Swapping residues in a nanobody against a nucleotide modification associated domain

The surface our binder covers is almost entirely helical, formed by a stretch near the start of the target chain and another well along it, with charged, polar and nonpolar side chains mixed together. The target is a bacterial nucleotide modification associated domain-containing protein, or possibly one domain of it.

Target sequence: MTFEMVLKQMQAVHEAKNADYGNSFELAADLLGRPVVEVLLSRMIDKVSRAANLVRSGQAAVADESLADTLLDLANYSVLAMLALRDRGAVEYSR

Starting nanobody: QVQLVETGGGLVQPGGSLKLSCAASGSSVSTYVMGWYRQAPGKQRELVATMYPKGSTYSEDSVKGRFTISRDNAKNTVYLQMNSLKPEDTAVYYCNALSTSGDFEEYWGQGTQVTVSS

Co-folded model of the target and the binder:
């Protein structure tokens, strides 16, 4: 297993979720009146909490969302947050 | 589990074309990150092209414009169309299937030889 392989897995997960949910982060940020980075951080906190619970309970491999799956989501949210910080115009909402 | 079998390799002159096939059994190719890799003698295996489950594709700069990855879900097969072949494309070509979950499952075919020589 290599770093590059994990990046490919991250890309595949990103594409699947983007096709299904599109600009849901931007919509949520608009509805709440909050920056998109804050919405992403909230979802990252949920993923960290789940990861901690899986480790503490000893169920890291057998849950319906495994620890590894949770960490892939967390990694992708970090990338999205960086993109939102650098490309503020790319996250505009329609009103 | 998925088993991968590559076919379509052979000897071809510079400027020629080949189409490689990667037939899969056991699971659908549409659920994996599918890739073509190549390894020339004495070199490390290198990525050539990638197809993601939703159909997006990526090709390395050295083959961009010349090689095209494609997929036929009904035949459960991934292809590599290789055009304008050069001697430096000579290698064993491998098909790869990478799981989209964090379980790190990866499967390789046995490879097919491509030789570009006059």
């Amino acid at each position: 297993m290599t770093f590059e392989m994990v990046l490919k897995q991250m890309q595949a997960v990103h594409e699947a979720k983007n096709a299904d949910y599109g600009n849901s982060f931007e919509l949520a940020a608009d509805l709440l009146g909050r920056p998109v980075v804050e919405v992403l951080l909230s979802r990252m906190i949920d993923k960290v909490s789940r990861a901690a619970n899986l480790v503490r309970s000893g169920q890291a491999a057998v849950a319906d969302e495994s620890l590894a799956d949770t960490l892939l989501d967390l990694a992708n949210y970090s990338v999205l947050a960086m993109l939102a910080l650098r490309d503020r115009g790319a996250v505009e909402y329609s009103r | 589990q998925v088993q991968l079998v590559e076919t379509g390799g052979g000897l071809v002159q510079p400027g020629g074309s080949l189409k490689l096939s990667c037939a899969a059994s056991g699971s659908s190719v549409s659920t994996y990150v599918m890739g073509w890799y190549r390894q020339a003698p004495g070199k490390q295996r290198e990525l050539v092209a990638t197809m993601y489950p939703k159909g997006s594709t990526y090709s390395e700069d050295s083959v961009k414009g010349r090689f095209t990855i494609s997929r036929d879900n009904a035949k459960n097969t991934v292809y590599l169309q290789m055009n304008s072949l050069k001697p430096e494309d000579t290698a064993v070509y491998y098909c790869n299937a990478l799981s989209t979950s964090g379980d790190f499952e990866e499967y390789w075919g046995q490879g097919t030889q491509v030789t570009v020589s006059s």

Residues are numbered sequentially along each chain, and every swap is in the binder. All structures and changes in binding here come from computation, and no experiment has confirmed them. Each design is built on the best so far, the baseline, and compared with it. We begin with the starting nanobody, which the modelling cannot place reliably on the target.

1. Are Y52R in CDR2 and S101Q in CDR3 worth making? Probably not, as binding is predicted to fall. An aromatic ring gives way to a positive charge, and a small polar side chain to a longer one. Neither version has a trustworthy pose, so contacts cannot explain the loss.

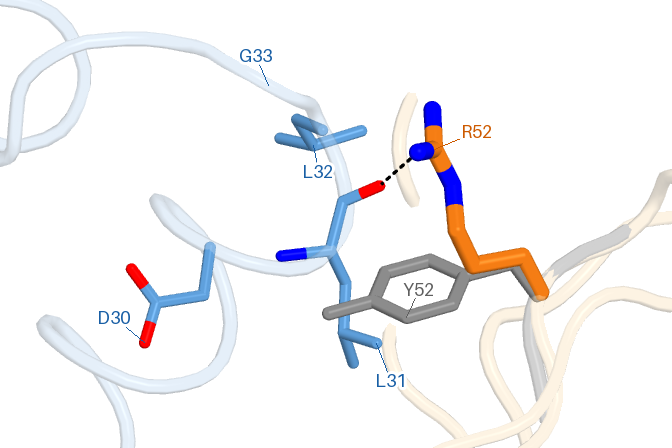
Y52R near target D30, L31 and L32, with the old binder laid onto the new pose, the old side chain gray, the new one orange and target residues blue. Each close-up shows one of several predicted models, with close polar atoms joined by dashes; the discussion ignores those that don't recur across predictions.

2. What would you expect P53K in CDR2 and L98T in CDR3 to do to binding? The prediction is that they weaken it. The pair gives up proline's backbone restraint and some of leucine's hydrophobic bulk. Either might matter, but the binder's position remains uncertain.

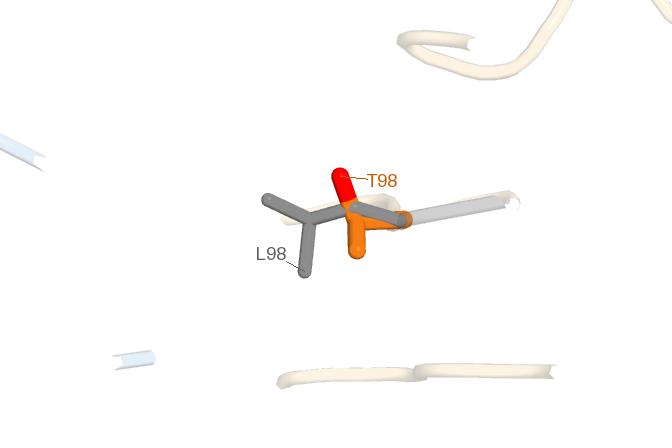
L98T, with the old binder laid onto the new pose and no target residue close enough to draw.

3. Does V33P, in CDR1, give us a binder at least as good as the baseline? No, it is predicted to fall short. Proline removes a backbone hydrogen-bond donor and may distort the base of the loop, though we have no dependable contacts to check.

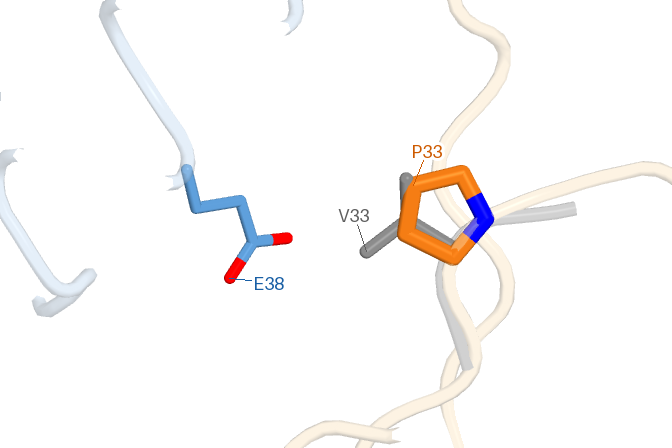
V33P near target E38, with the old binder laid onto the new pose.

4. After Y52F and S101T, how does the binder compare? Its modelled binding is worse. Both swaps are conservative, removing a hydroxyl in CDR2 and adding a methyl in CDR3. With no settled pose, we cannot tell which is responsible.

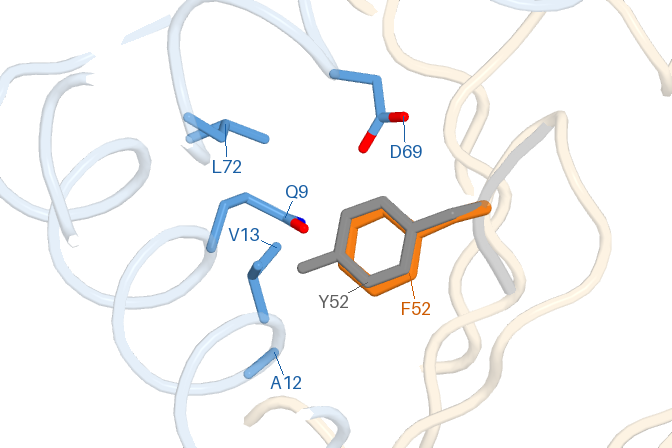
Y52F near target Q9, A12, V13, D69 and L72, with the old binder laid onto the new pose.

5. Would you call S99F with G102I a gain, a loss or neutral? A predicted loss. Two small CDR3 residues become bulky and hydrophobic. Losing glycine could restrict the shapes open to the loop, but that is conjecture for a binder we cannot place.

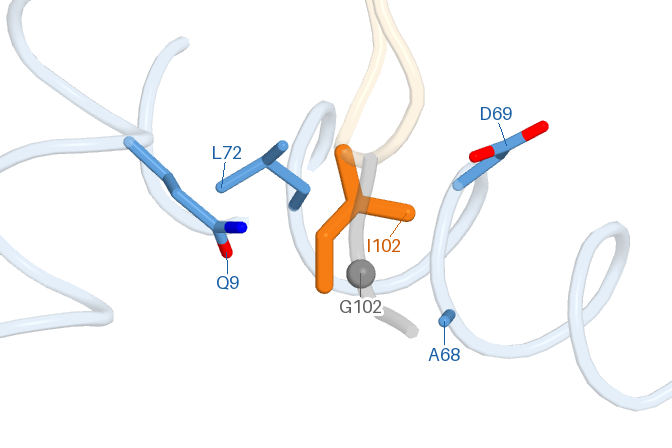
G102I near target Q9, A68, D69 and L72.

6. How would L98V change engagement with the target? It is expected to weaken it. This CDR3 side chain stays hydrophobic but becomes shorter, so reach may matter here. No reliable contacts are available to show it.

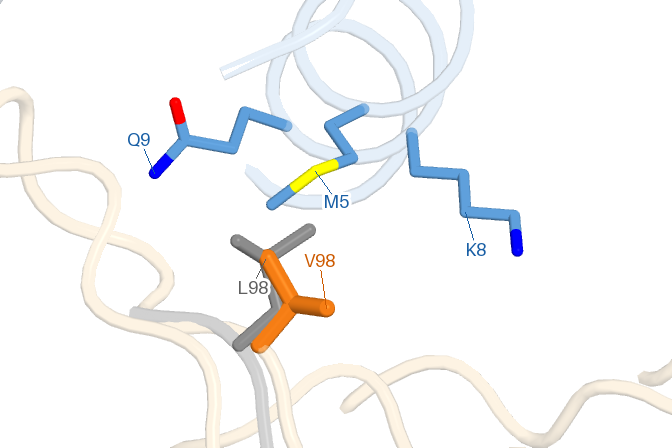
L98V near target M5, K8 and Q9.

7. Is it worth combining V33Q and Y52N? Probably not, since the computed binding drops. Polar amides replace an aliphatic side chain in CDR1 and a ring in CDR2. That leaves less nonpolar surface to bury, although the pose is too doubtful to establish a cause.

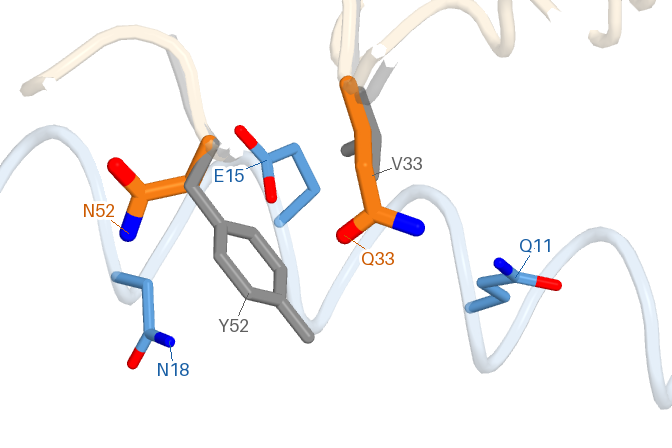
Y52N and V33Q near target Q11, E15 and N18, with the old binder laid onto the new pose.

8. What, if anything, should Y52L and K54W do to binding strength? They are predicted to reduce it. CDR2 becomes more hydrophobic and loses a positive charge, yet the binder finds no convincing place on the target, and the two effects cannot be separated.

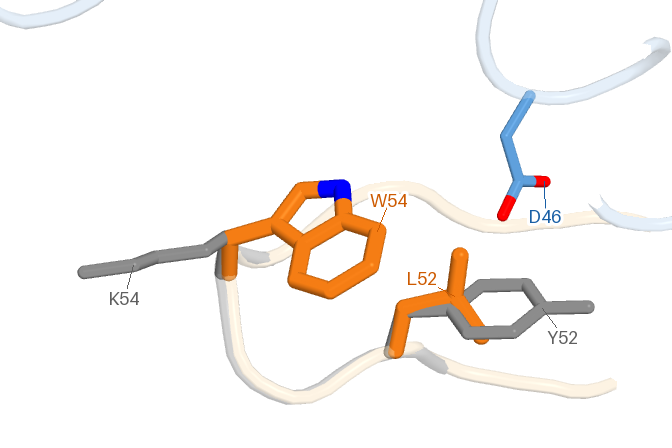
Y52L and K54W near target D46, with the old binder laid onto the new pose.

9. Can Y52G at least match the baseline? By prediction, it cannot. Glycine removes the whole side chain and loosens the backbone. This lone swap suggests that tyrosine contributes something, though the uncertain poses do not say what.

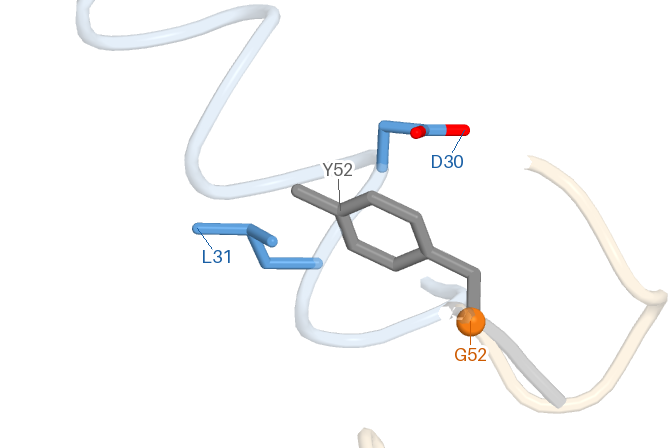
Y52G near target D30 and L31, with the old binder laid onto the new pose.

10. Where does T100Y leave the binder relative to the baseline? Behind it in predicted binding. A large ring replaces a small branched side chain in CDR3, and no credible interface emerges to explain the result.

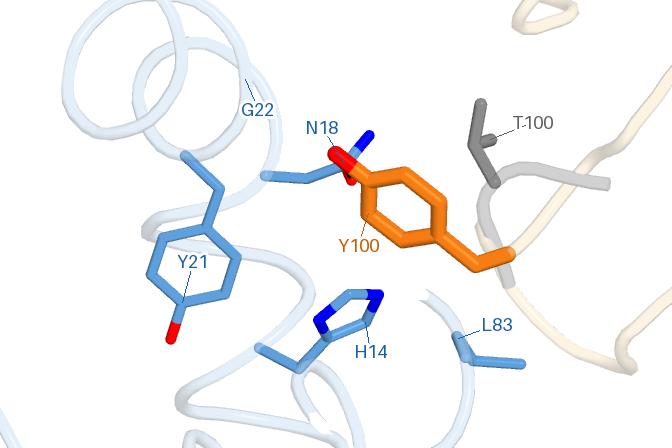
T100Y near target H14, N18, Y21 and L83, with the old binder laid onto the new pose.

11. Gain, loss or neutral for T50F with S99L? The calculation says loss. Small hydroxyl-bearing residues in CDR2 and CDR3 become larger and nonpolar, with the pose unresolved before and after. None of the swaps so far has been kept.

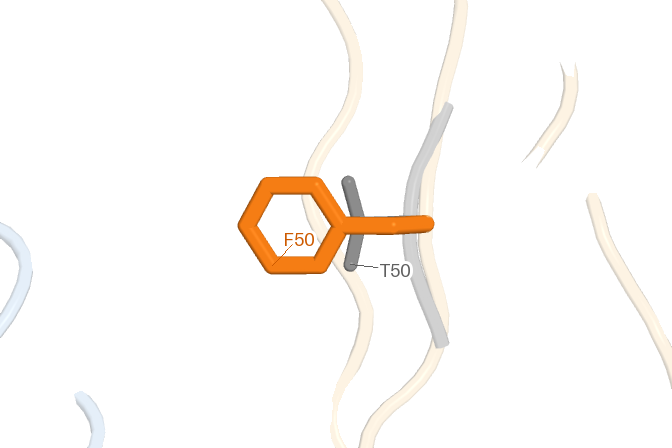
T50F, with the old binder laid onto the new pose and no target residue close enough to draw.

12. What do V33I and T100P do to the binder's engagement? They are predicted to strengthen it, and we now have a pose we can read. In CDR1, I33 rests against target K8, Q9 and A12. In CDR3, P100 only grazes target Q9, A12, V13 and L72. Isoleucine's extra carbon plausibly helps it cover the small alanine and the hydrocarbon stem of the lysine, while proline may stiffen its loop. Neither can take the credit alone, and both enter the baseline.

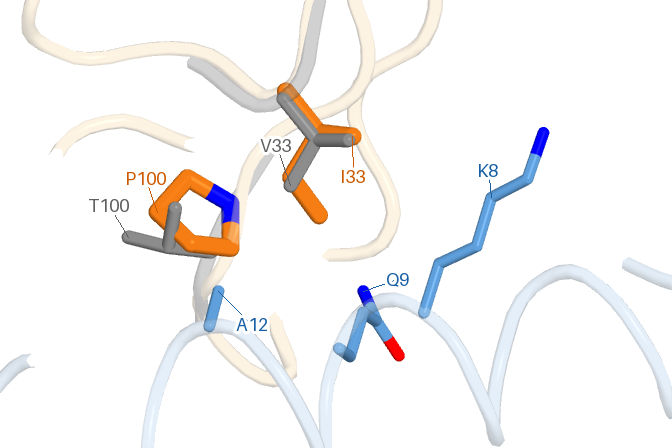
V33I and T100P near target K8, Q9 and A12.

13. Is K54P worth trying in CDR2? Probably not, as a large fall in binding is predicted. The baseline's K54 lies against target E15 and A16, whereas the proline version can no longer be placed reliably. The cause could be the lost lysine contacts, or a backbone strained by a second proline directly after the binder's P53.

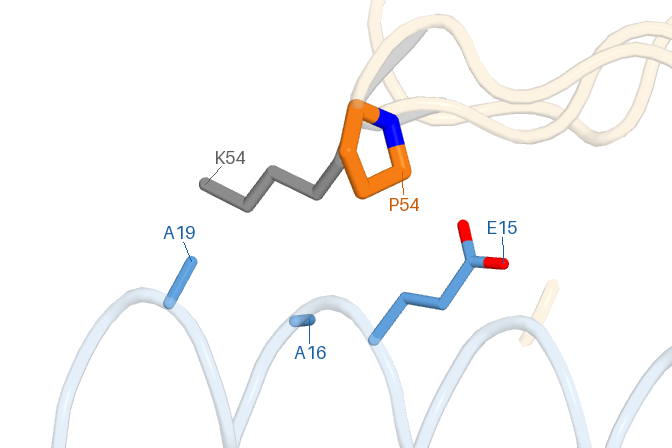
K54P near target E15, A16 and A19.

14. What would you expect from S101H and D103L in CDR3? Stronger binding is the prediction. The binder's S101 had a backbone hydrogen bond to target Q9. Its replacement, H101, only brushes target Q9 and D69, but the neighboring G102 now makes a backbone bond to Q9. The binder's D103 had no consistent contact, while L103 sits against target D64 and A68. Removing a negative charge near an acidic patch and covering an alanine could both help, though the swaps are not tested separately. We carry both forward.

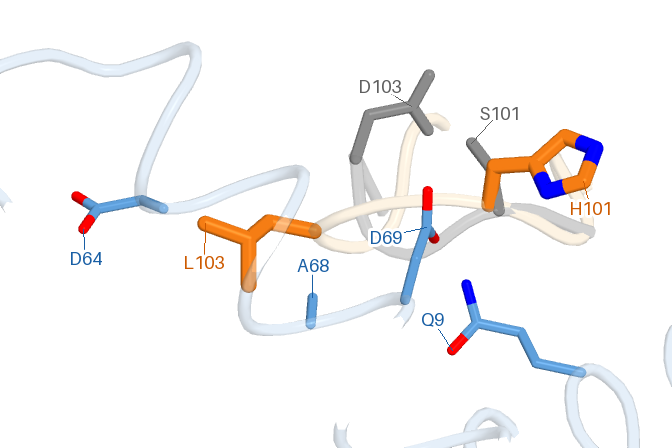
S101H and D103L near target Q9, D64, A68 and D69.

15. Does S99T keep the binder at least level with the baseline? Yes, and it is predicted to surpass it. Serine and threonine make the same backbone hydrogen bond to target Q9, so look further along CDR3. H101 gains a backbone bond to target Q9 and a hydrogen bond to target D69, and L103 gains contact with target E65. Threonine's branched side chain may steady the loop in a shape that serves its neighbors. This design becomes the baseline.

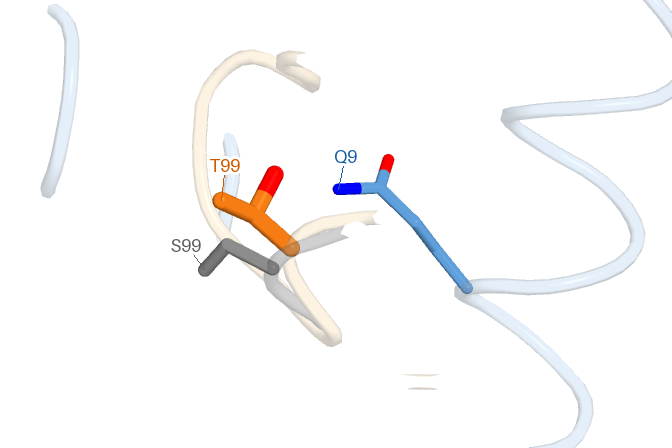
S99T beside target Q9.

16. Following E105K, how does the binder compare? It is predicted to bind about as well. Neither glutamate nor lysine at this CDR3 position makes lasting contact with the target, which probably explains why reversing the charge matters so little. The baseline keeps E105.

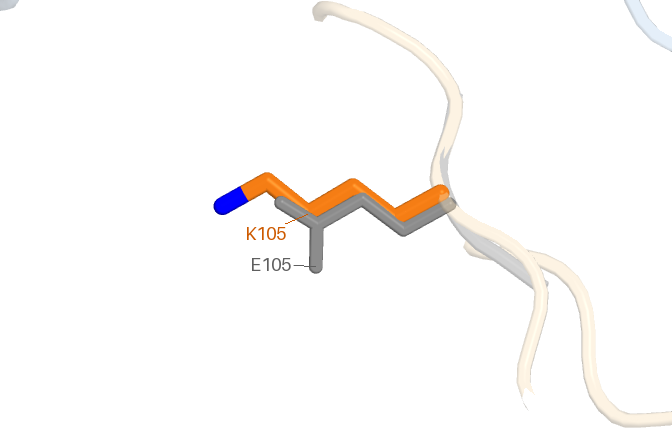
E105K, with no target residue close enough to draw.

17. How would you class T99S with L103I? As a large predicted loss. Position 99 keeps its backbone bond to target Q9, but the binder's H101 loses its bonds to Q9 and D69. L103 had a backbone bond to target E65 and nestled against E65 and A68, whereas I103 hardly reaches A68. Returning to serine undoes the swap in design 15, which probably accounts for part of the fall. Isoleucine, branching closer to the backbone than leucine, may also fit poorly. The baseline stands.

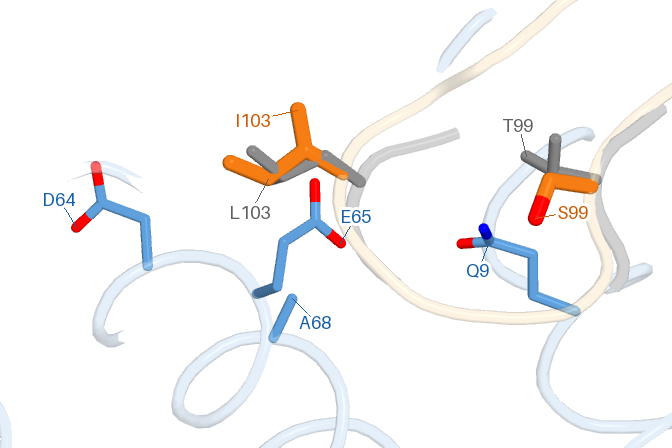
L103I and T99S near target Q9, D64, E65 and A68.

18. How would K54A with E105K alter engagement? The modelling leaves it about the same. K54 rested on target E15 and A16, A54 only skims E15, and position 105 again has no steady partner. Since E105K alone was neutral, the lysine at 54 appears dispensable. That points to proline's effect on the backbone as the likelier trouble in design 13. Neither swap is adopted.

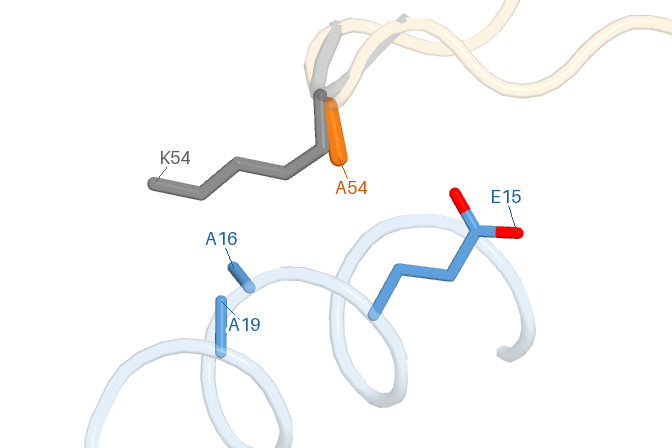
K54A near target E15, A16 and A19.

19. Are I33E in CDR1 and E106Y in CDR3 worth making? Probably not, because binding is predicted to drop sharply. I33 lay against target K8 and A12, and E106 against target M5, but the new design has no dependable pose. A glutamate near K8 may look attractive, yet it could put a charge where nonpolar packing is needed. Tyrosine might also crowd M5, so we cannot assign the blame.

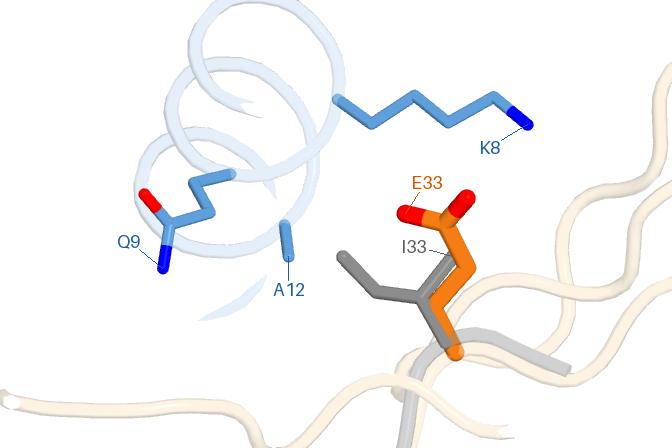
I33E near target K8, Q9 and A12, with the variant laid onto the earlier design's pose.

The best overall is design 15, carrying V33I, S99T, T100P, S101H and D103L. Its predicted binding is far better than that of the starting nanobody, and its modelled interface is moderately confident.

Final nanobody: QVQLVETGGGLVQPGGSLKLSCAASGSSVSTYIMGWYRQAPGKQRELVATMYPKGSTYSEDSVKGRFTISRDNAKNTVYLQMNSLKPEDTAVYYCNALTPHGLFEEYWGQGTQVTVSS

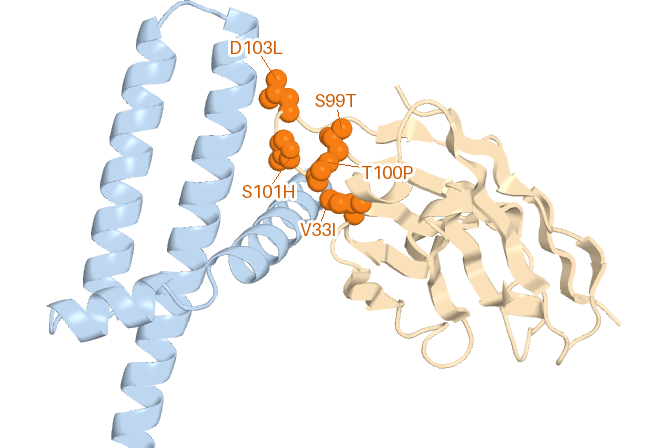
The whole final complex, with the target pale blue, the binder pale orange and side chains that differ from the start as orange spheres.

So what does this target want? The predictions favor a well-shaped CDR3 that offers backbone hydrogen bonds: from T99, H101 and G102 to target Q9, from G102 to target D69, and from L103 to target E65. Threonine is preferred over serine at 99, in a loop with proline at 100 and a histidine at 101 that also bonds to D69.

Around these bonds, the predictions favor nonpolar packing, with binder I33 on target K8 and A12, L98 on M5 and K8, L103 on E65 and A68, and F104 on T2, M5, V6 and Q9. The binder's Y52 spreads over target K8, Q11, A12 and E15. Its framework Y37 and CDR2 S56 add hydrogen bonds to K8 and E15 respectively, and E106 touches M5.

The predictions tolerate alanine at 54 and either charge at 105, but argue against proline at 54. With less certainty, because those swaps came in pairs or lacked a reliable pose, they also discourage proline or a polar side chain at 33, shortening L98, replacing Y52, and isoleucine at 103.